# Reading a minibinder's interface with a DUF4440 protein

The target is a DUF4440 domain-containing protein from Streptomycetaceae. The site considered here combines the end of a helix, a short stretch of strand and the loops adjoining them. The binder is a three-helix minibinder of 77 residues.

Target sequence: MAEAVAEPEGGNMTSADMDGVRGADADVVRELEERRFRAVVERDLDDFAGLAHPDLAYIHSSGTVDTLESFVAKCESGYFVYQRIDHLVDKVSVVGDTAVVIGHMRVNMTAGGIRRQLENRALGVWARGADGTWKLLAHQATAKR

Starting binder sequence: MSKEELKEEIERFAEDHMPEVMKLHKNNKKVTEAFFSRLGEIGEELDAGKDPAEALAMLKQAYEDFKEAVRKKAEAQ

Co-folded model of the target and the binder:
Amino acid sequence: MAEAVAEPEGGNMTSADMDGVRGADADVVRELEERRFRAVVERDLDDFAGLAHPDLAYIHSSGTVDTLESFVAKCESGYFVYQRIDHLVDKVSVVGDTAVVIGHMRVNMTAGGIRRQLENRALGVWARGADGTWKLLAHQATAKR
Amino acid sequence: MSKEELKEEIERFAEDHMPEVMKLHKNNKKVTEAFFSRLGEIGEELDAGKDPAEALAMLKQAYEDFKEAVRKKAEAQ
């Protein structure tokens, strides 16, 4: 069996160094994903907005799409009240300055005064800017059958 | 009408009126917050066993009260 050629000597990053960088980025993004859900439940909307890219698309399992501004306004007004979000990350994939988080979320919330219990597959897309900061660029929830 | 159908009617009422409420939120923040606080109370009562038909009537009244409060604020300016 032919094996991959060994990394050249001479000071370039090795495959092990690149794996460590991706692992560290994945750990950061995993924490940010947990933090954004926590911010919503705790109603720390300044923290949530600080984690989000201004072009955020927030797609609900109903198919409704919110912007950062409209999602925050719905939370701020009390239209959305998230009592509990149980989120389990299944996978974090880091490719350059893009990270994709796939997980499962179980949500207890009130929307317009109506209590809802949701079971969704969740997608989070994070983009790293030039300053090295990861921002949430997209969220999508899909109802589980 | 079944309880499930009444809960669907409550949801439909909220969805039908939500764009107007959110449009008015920017200039009527306290009134809008009071409205959704009231809706939360109705929801808690529904979870505690309130008749969904009564909850729907309360929701409709809360919405009329919201519109009246917005109108009164606009007249005072």

On the target, the helix presents Ala73, Lys74, Glu76 and Ser77, followed by Gly78 and Tyr79 in a loop. Another target loop, at Gly112 and Gly113, leads into the strand carrying Ile114, Arg115 and Arg116.

All structures and binding outcomes here are computed predictions, not measurements. Each variant is made from the best design so far, called the reference, and ranked against it. Mutations are always in the binder, as is any residue not identified as the target's.

## The target helix and the Gly112 loop

Problem: Is binding lost with E33V?

Solution: No, a gain is predicted, and this variant becomes the reference. In helix 2, Val33 rests against target Ser77 as Glu33 did. Valine may suit the spot because it covers the serine without bringing a negative charge near target Glu76. Elsewhere, Asp47 stops packing against target Arg115.

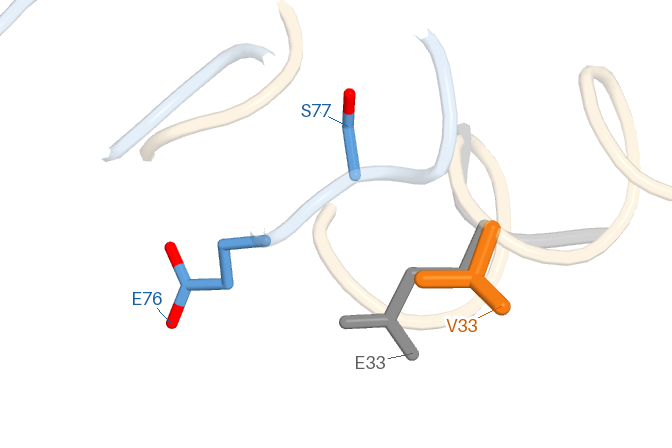
E33V beside target Glu76 and Ser77, with the old side chain in gray, the new one in orange and target residues in blue. The close-ups each come from a single predicted structure, whose polar contacts are dashed; the description keeps to bonds found in a majority of the models.

Problem: Is binding to the target lower or higher after H25R?

Solution: Far lower, by prediction. His25, in helix 1, hydrogen-bonds to target Glu76 and lies against both it and target Ser77. Arginine trades these contacts for one with target Ala73, and Lys29 loses its salt bridge to target Glu76. A positive charge near a glutamate looks attractive, but the compact histidine ring probably places its hydrogen bond better.

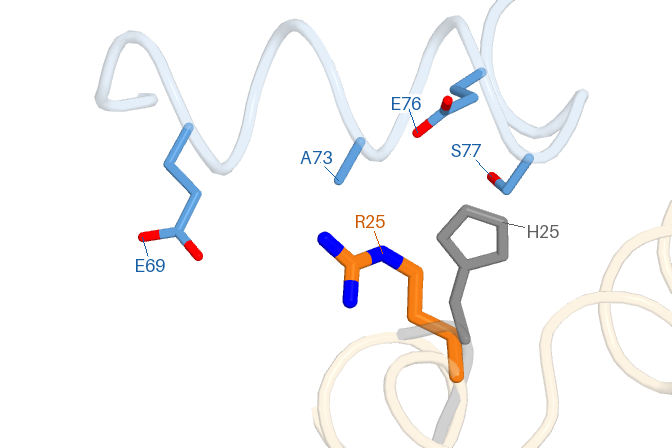
H25R with target Glu69, Ala73, Glu76 and Ser77.

Problem: Rate L39R: helps, hurts, or neutral?

Solution: It hurts predicted binding severely. Leu39, in helix 2, sits against target Gly112, whereas the arginine variant cannot be placed reliably on the target. Glycine leaves its backbone open to close approach, which likely suits a nonpolar side chain better than a long, charged one.

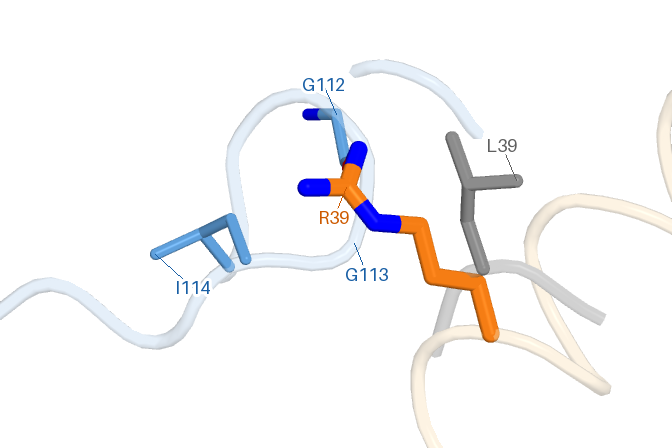
L39R with target Gly112, Gly113 and Ile114.

Problem: Is the L39N variant going to bind the target worse?

Solution: Yes, it is expected to bind far worse, so Leu39 stays. Again the binding arrangement becomes uncertain. Asparagine is uncharged and close to leucine in size, so the two mutations together suggest that nonpolar character is what matters opposite target Gly112.

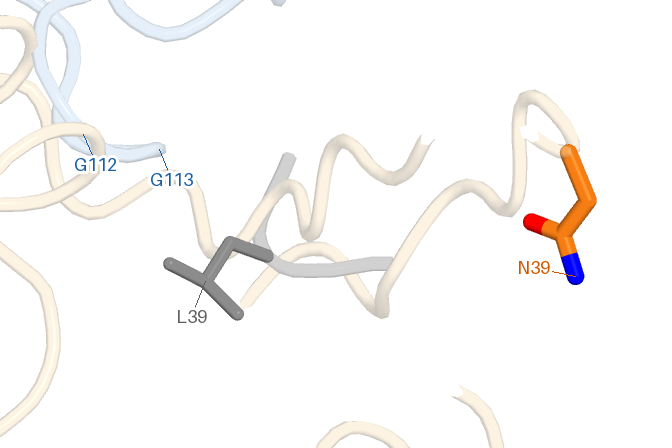
L39N, laid onto the reference's pose, with target Gly112 and Gly113.

## Around target Ser77 and Ile114

Problem: Is binding lost with V33M and L59F together?

Solution: No, predicted binding improves, and both mutations enter the reference. Met33 keeps valine's contact with target Ser77. In helix 3, Leu59 has no consistent partner on the target, but the larger Phe59 reaches target Ile114. Ile10 now meets that residue too, while Met22 loses touch with target Ser77. A small hydrophobic cluster around the target isoleucine could explain the gain, though neither mutation can be credited alone.

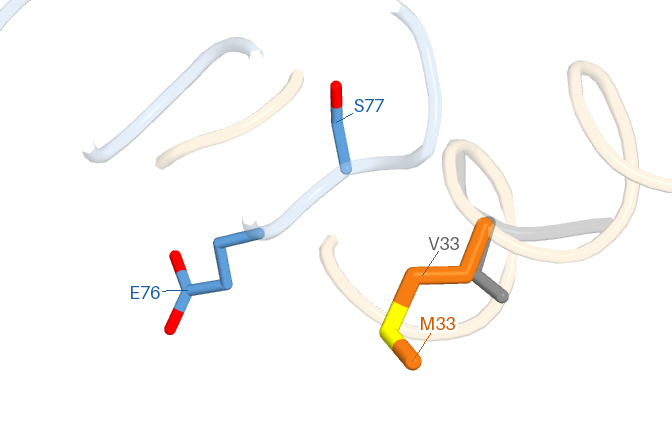
V33M with target Glu76 and Ser77.

Problem: Is binding lower or higher after F36Y?

Solution: Much higher in the prediction, making this the new reference. Like Phe36, Tyr36 in helix 2 spans target Ser77, Gly78, Tyr79 and Gly112. The new contacts arise in helix 1: Ala14 with target Gly112, Met18 with target Lys74, and Met22 with target Ser77. The added hydroxyl may suit this backbone-rich surface and help the binder settle, although no specific hydrogen bond is evident.

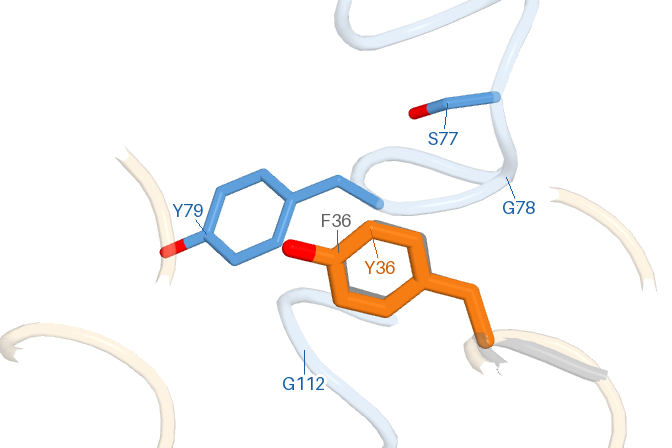
F36Y with target Ser77, Gly78, Tyr79 and Gly112.

## The face of binder helix 1

Problem: Rate M18N with F59K: helps, hurts, or neutral?

Solution: The pair hurts modelled binding badly. Asn18 retains methionine's contact with target Tyr79 but not with target Lys74, and Lys59 gives up the ring's hold on target Gly113 and Ile114. Glu11 also leaves target Ile114, Met22 leaves target Lys74, and His25 loses its hydrogen bond to target Glu76. New contacts from His25 to target Ala73 and Thr32 to target Ser77 do not compensate. Lost hydrophobic surface is a likely cause, but each mutation's share is unknown.

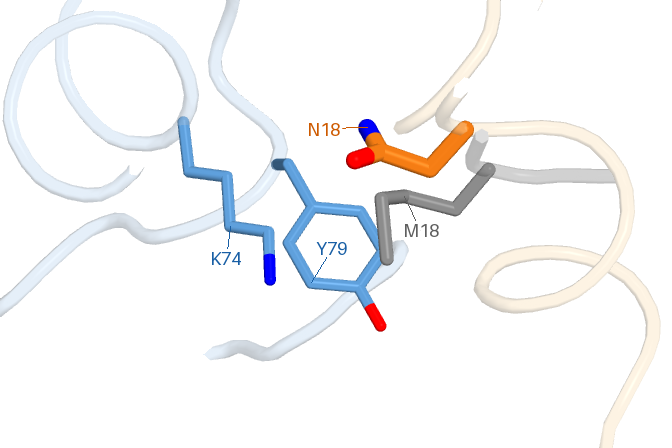
M18N with target Lys74 and Tyr79.

Problem: Is the M22R variant going to bind worse?

Solution: Yes, far worse, as predicted from its modelled complex. Met22 nestles among target Ala73, Lys74 and Ser77, and with arginine no convincing binding arrangement emerges. A positive charge is probably hard to accommodate so close to the target lysine.

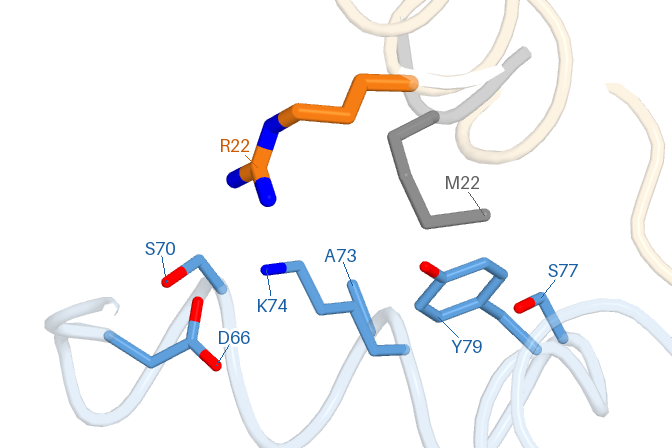
M22R, laid onto the reference's pose, with target Asp66, Ser70, Ala73, Lys74, Ser77 and Tyr79.

Problem: Is binding lost with H25R, now that the reference carries Met33, Tyr36 and Phe59?

Solution: Yes, predicted binding declines. Arginine only grazes target Ala73 and Ser77, and histidine's hydrogen bond to target Glu76 disappears. Met22 also stops packing against target Ala73, as does Lys29 against target Glu76. The penalty is smaller than before, but arginine seems unable to reproduce histidine's fit in either setting.

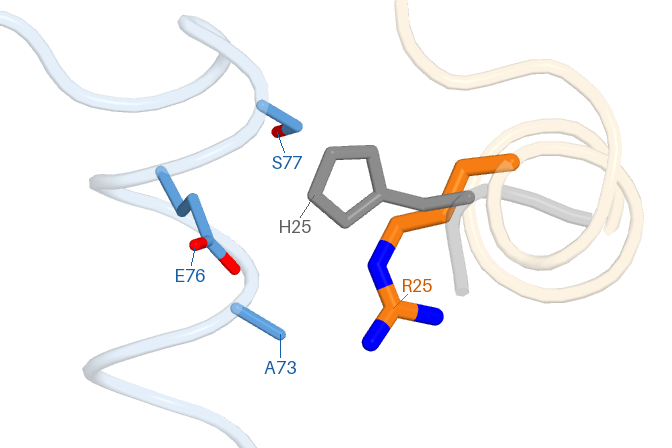
H25R with target Ala73, Glu76 and Ser77.

## Along the target strand

Problem: Is binding lower or higher after D47E?

Solution: Neither; it is predicted to be essentially the same, and the reference keeps Asp47. This helix 2 aspartate forms a salt bridge with target Arg115. The longer glutamate lies against the arginine without that bridge, suggesting that the exact pairing is dispensable while the charge remains compatible.

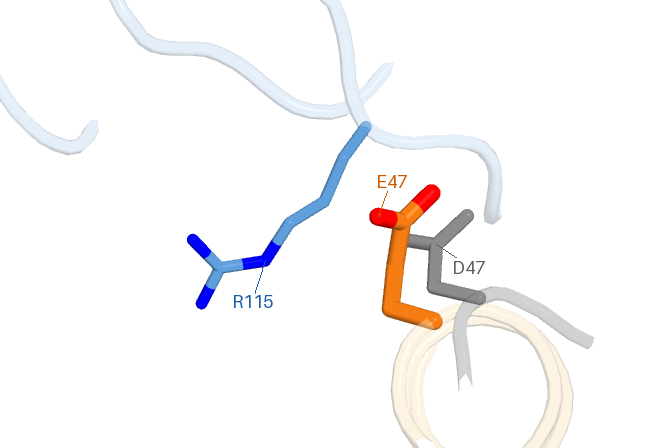
D47E with target Arg115.

Problem: Rate D47R: helps, hurts, or neutral?

Solution: It hurts, with a large predicted loss. Arg47 still touches target Arg115, but the salt bridge gives way to neighboring positive charges. Farther off, His25 loses its packing against target Glu76. Since glutamate is tolerated here, repulsion is the likeliest explanation.

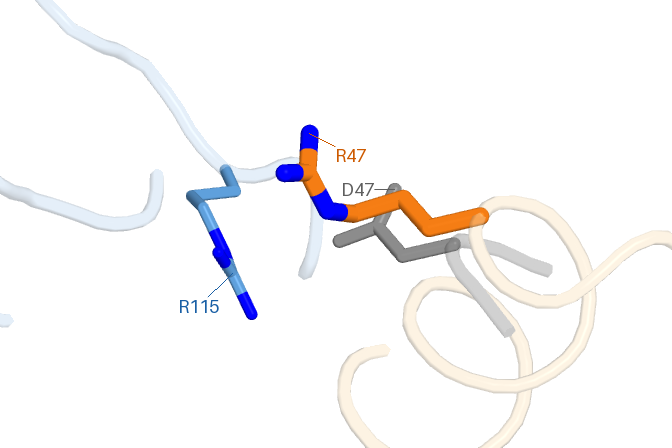
D47R with target Arg115.

Problem: Is the L46I variant going to bind worse?

Solution: No, it is expected to bind about equally, and Leu46 stays. Either side chain at this helix 2 position only brushes target Ile114, so moving the branch point probably changes little at the interface.

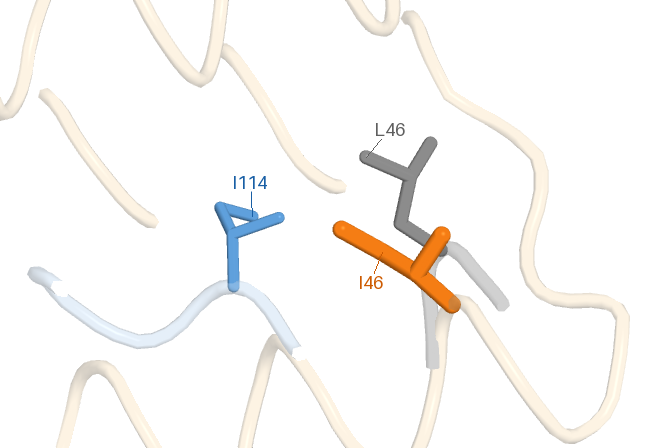
L46I with target Ile114.

## Across binder helices 1 and 2

Problem: Is binding lost with M18I and M22K together?

Solution: Yes, computed binding declines sharply. In the reference, Met18 covers target Lys74 and Tyr79, and Met22 covers target Ala73, Lys74 and Ser77. The variant has no dependable placement on the target. Lysine may repeat the charge problem suspected for M22R, but the shorter, branched isoleucine could also contribute.

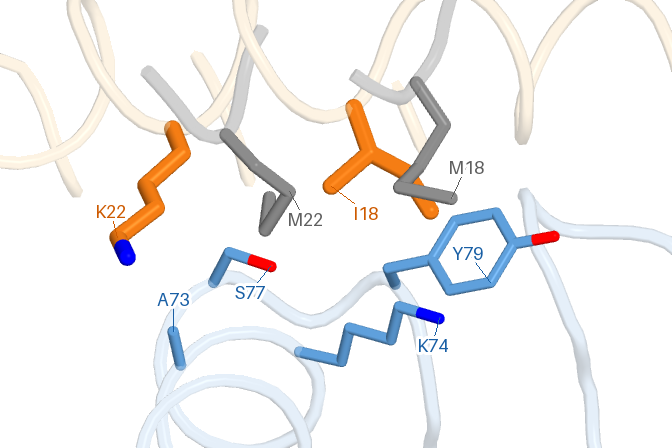
M22K and M18I with target Ala73, Lys74, Ser77 and Tyr79.

Problem: Is binding lower or higher after H25Y with Y36F?

Solution: Lower, according to the prediction. Tyr25 preserves histidine's contacts, including the hydrogen bond to target Glu76, and adds target Ala73. Met33 also reaches target Glu76. However, Phe36 and Ala14 lose target Gly112, Met22 loses target Ser77, and Lys29 no longer packs against target Glu76. Undoing F36Y plausibly explains the decline, given its earlier benefit, so the effect of Tyr25 itself remains open.

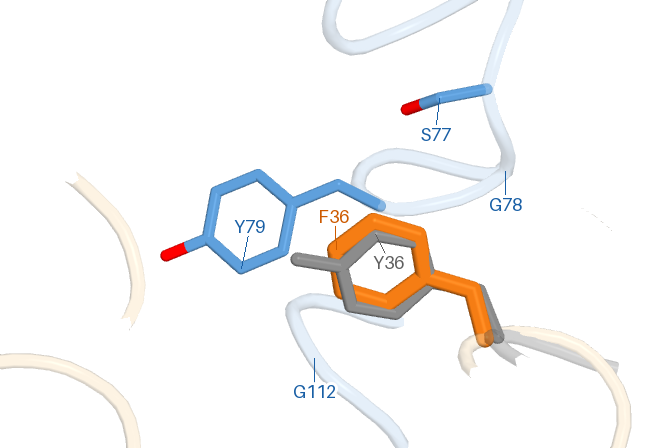
Y36F with target Ser77, Gly78, Tyr79 and Gly112.

Problem: Rate V31Q with M33V: helps, hurts, or neutral?

Solution: Neutral for predicted binding, so the reference stands. Position 31, in helix 2, makes no lasting target contact as either residue, and Val33 meets target Ser77 just as Met33 does. This hints that L59F mattered more than V33M in their joint gain, though the accompanying V31Q prevents a clean comparison.

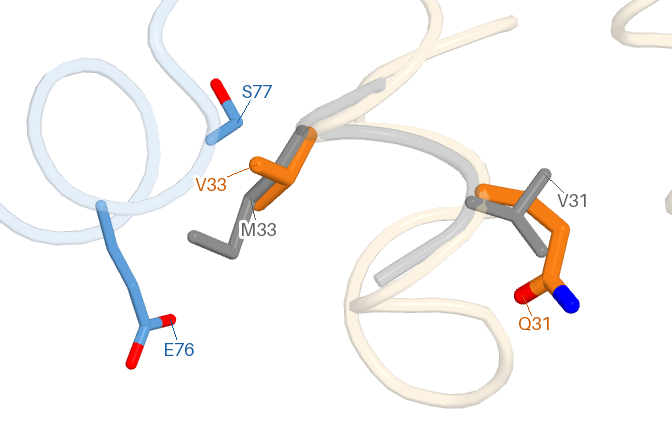
M33V and V31Q with target Glu76 and Ser77.

Problem: Is the E11D variant going to bind worse?

Solution: No, about equally in the prediction, and Glu11 is retained. This helix 1 glutamate leans on target Ile114, whereas the shorter aspartate forms a salt bridge with target Arg116. The lost packing and the new charge pair may roughly cancel.

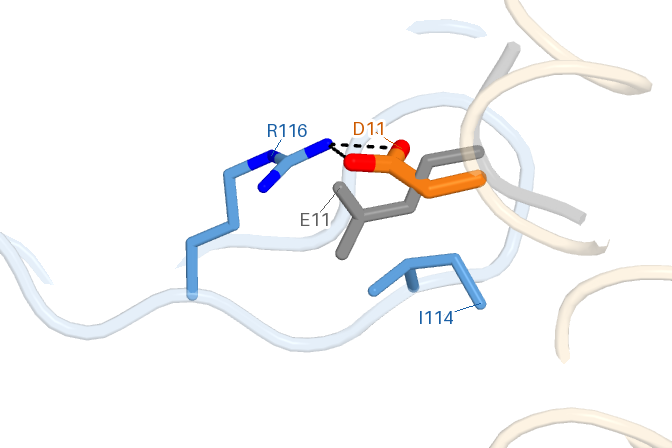
E11D with target Ile114 and Arg116.

## The whole interface

The best design overall is the reference established by F36Y, which differs from the start by E33M, F36Y and L59F. It ranks far above the start, and its interface is predicted with confidence.

Final binder sequence: MSKEELKEEIERFAEDHMPEVMKLHKNNKKVTMAFYSRLGEIGEELDAGKDPAEALAMFKQAYEDFKEAVRKKAEAQ

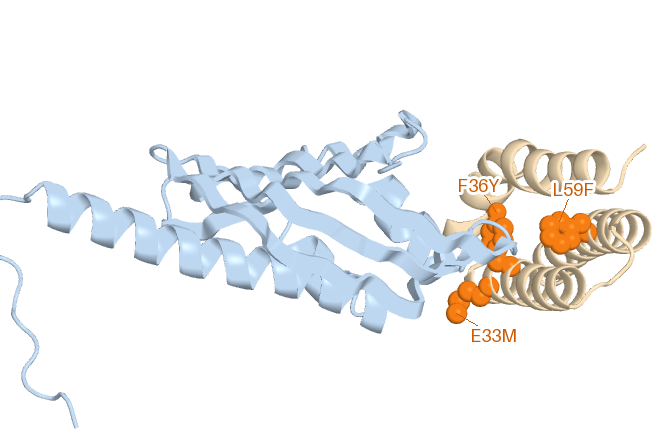
The final complex, with the target in pale blue, the binder in pale orange and side chains that differ from the start as orange spheres.

The predictions favor a binder centered on Tyr36, which bridges the target's Ser77 to Tyr79 stretch and its Gly112 loop. Around it they favor nonpolar side chains: Met18 and Met22 by the target helix, Leu39 against target Gly112, and probably Phe59 with Ile10 around target Ile114. At position 33, valine does better than glutamate, and methionine appears to serve about as well as valine.

For the target's charged residues, the predictions favor His25 and Lys29 facing target Glu76, and either acidic residue at position 47 facing target Arg115. Positions 11 and 46 tolerate the conservative mutations tried, and position 31 seems to accept glutamine. The choices to avoid, on these predictions, are arginine at 22, 25 or 47, arginine or asparagine at 39, and the pairings of M18N with F59K and M18I with M22K.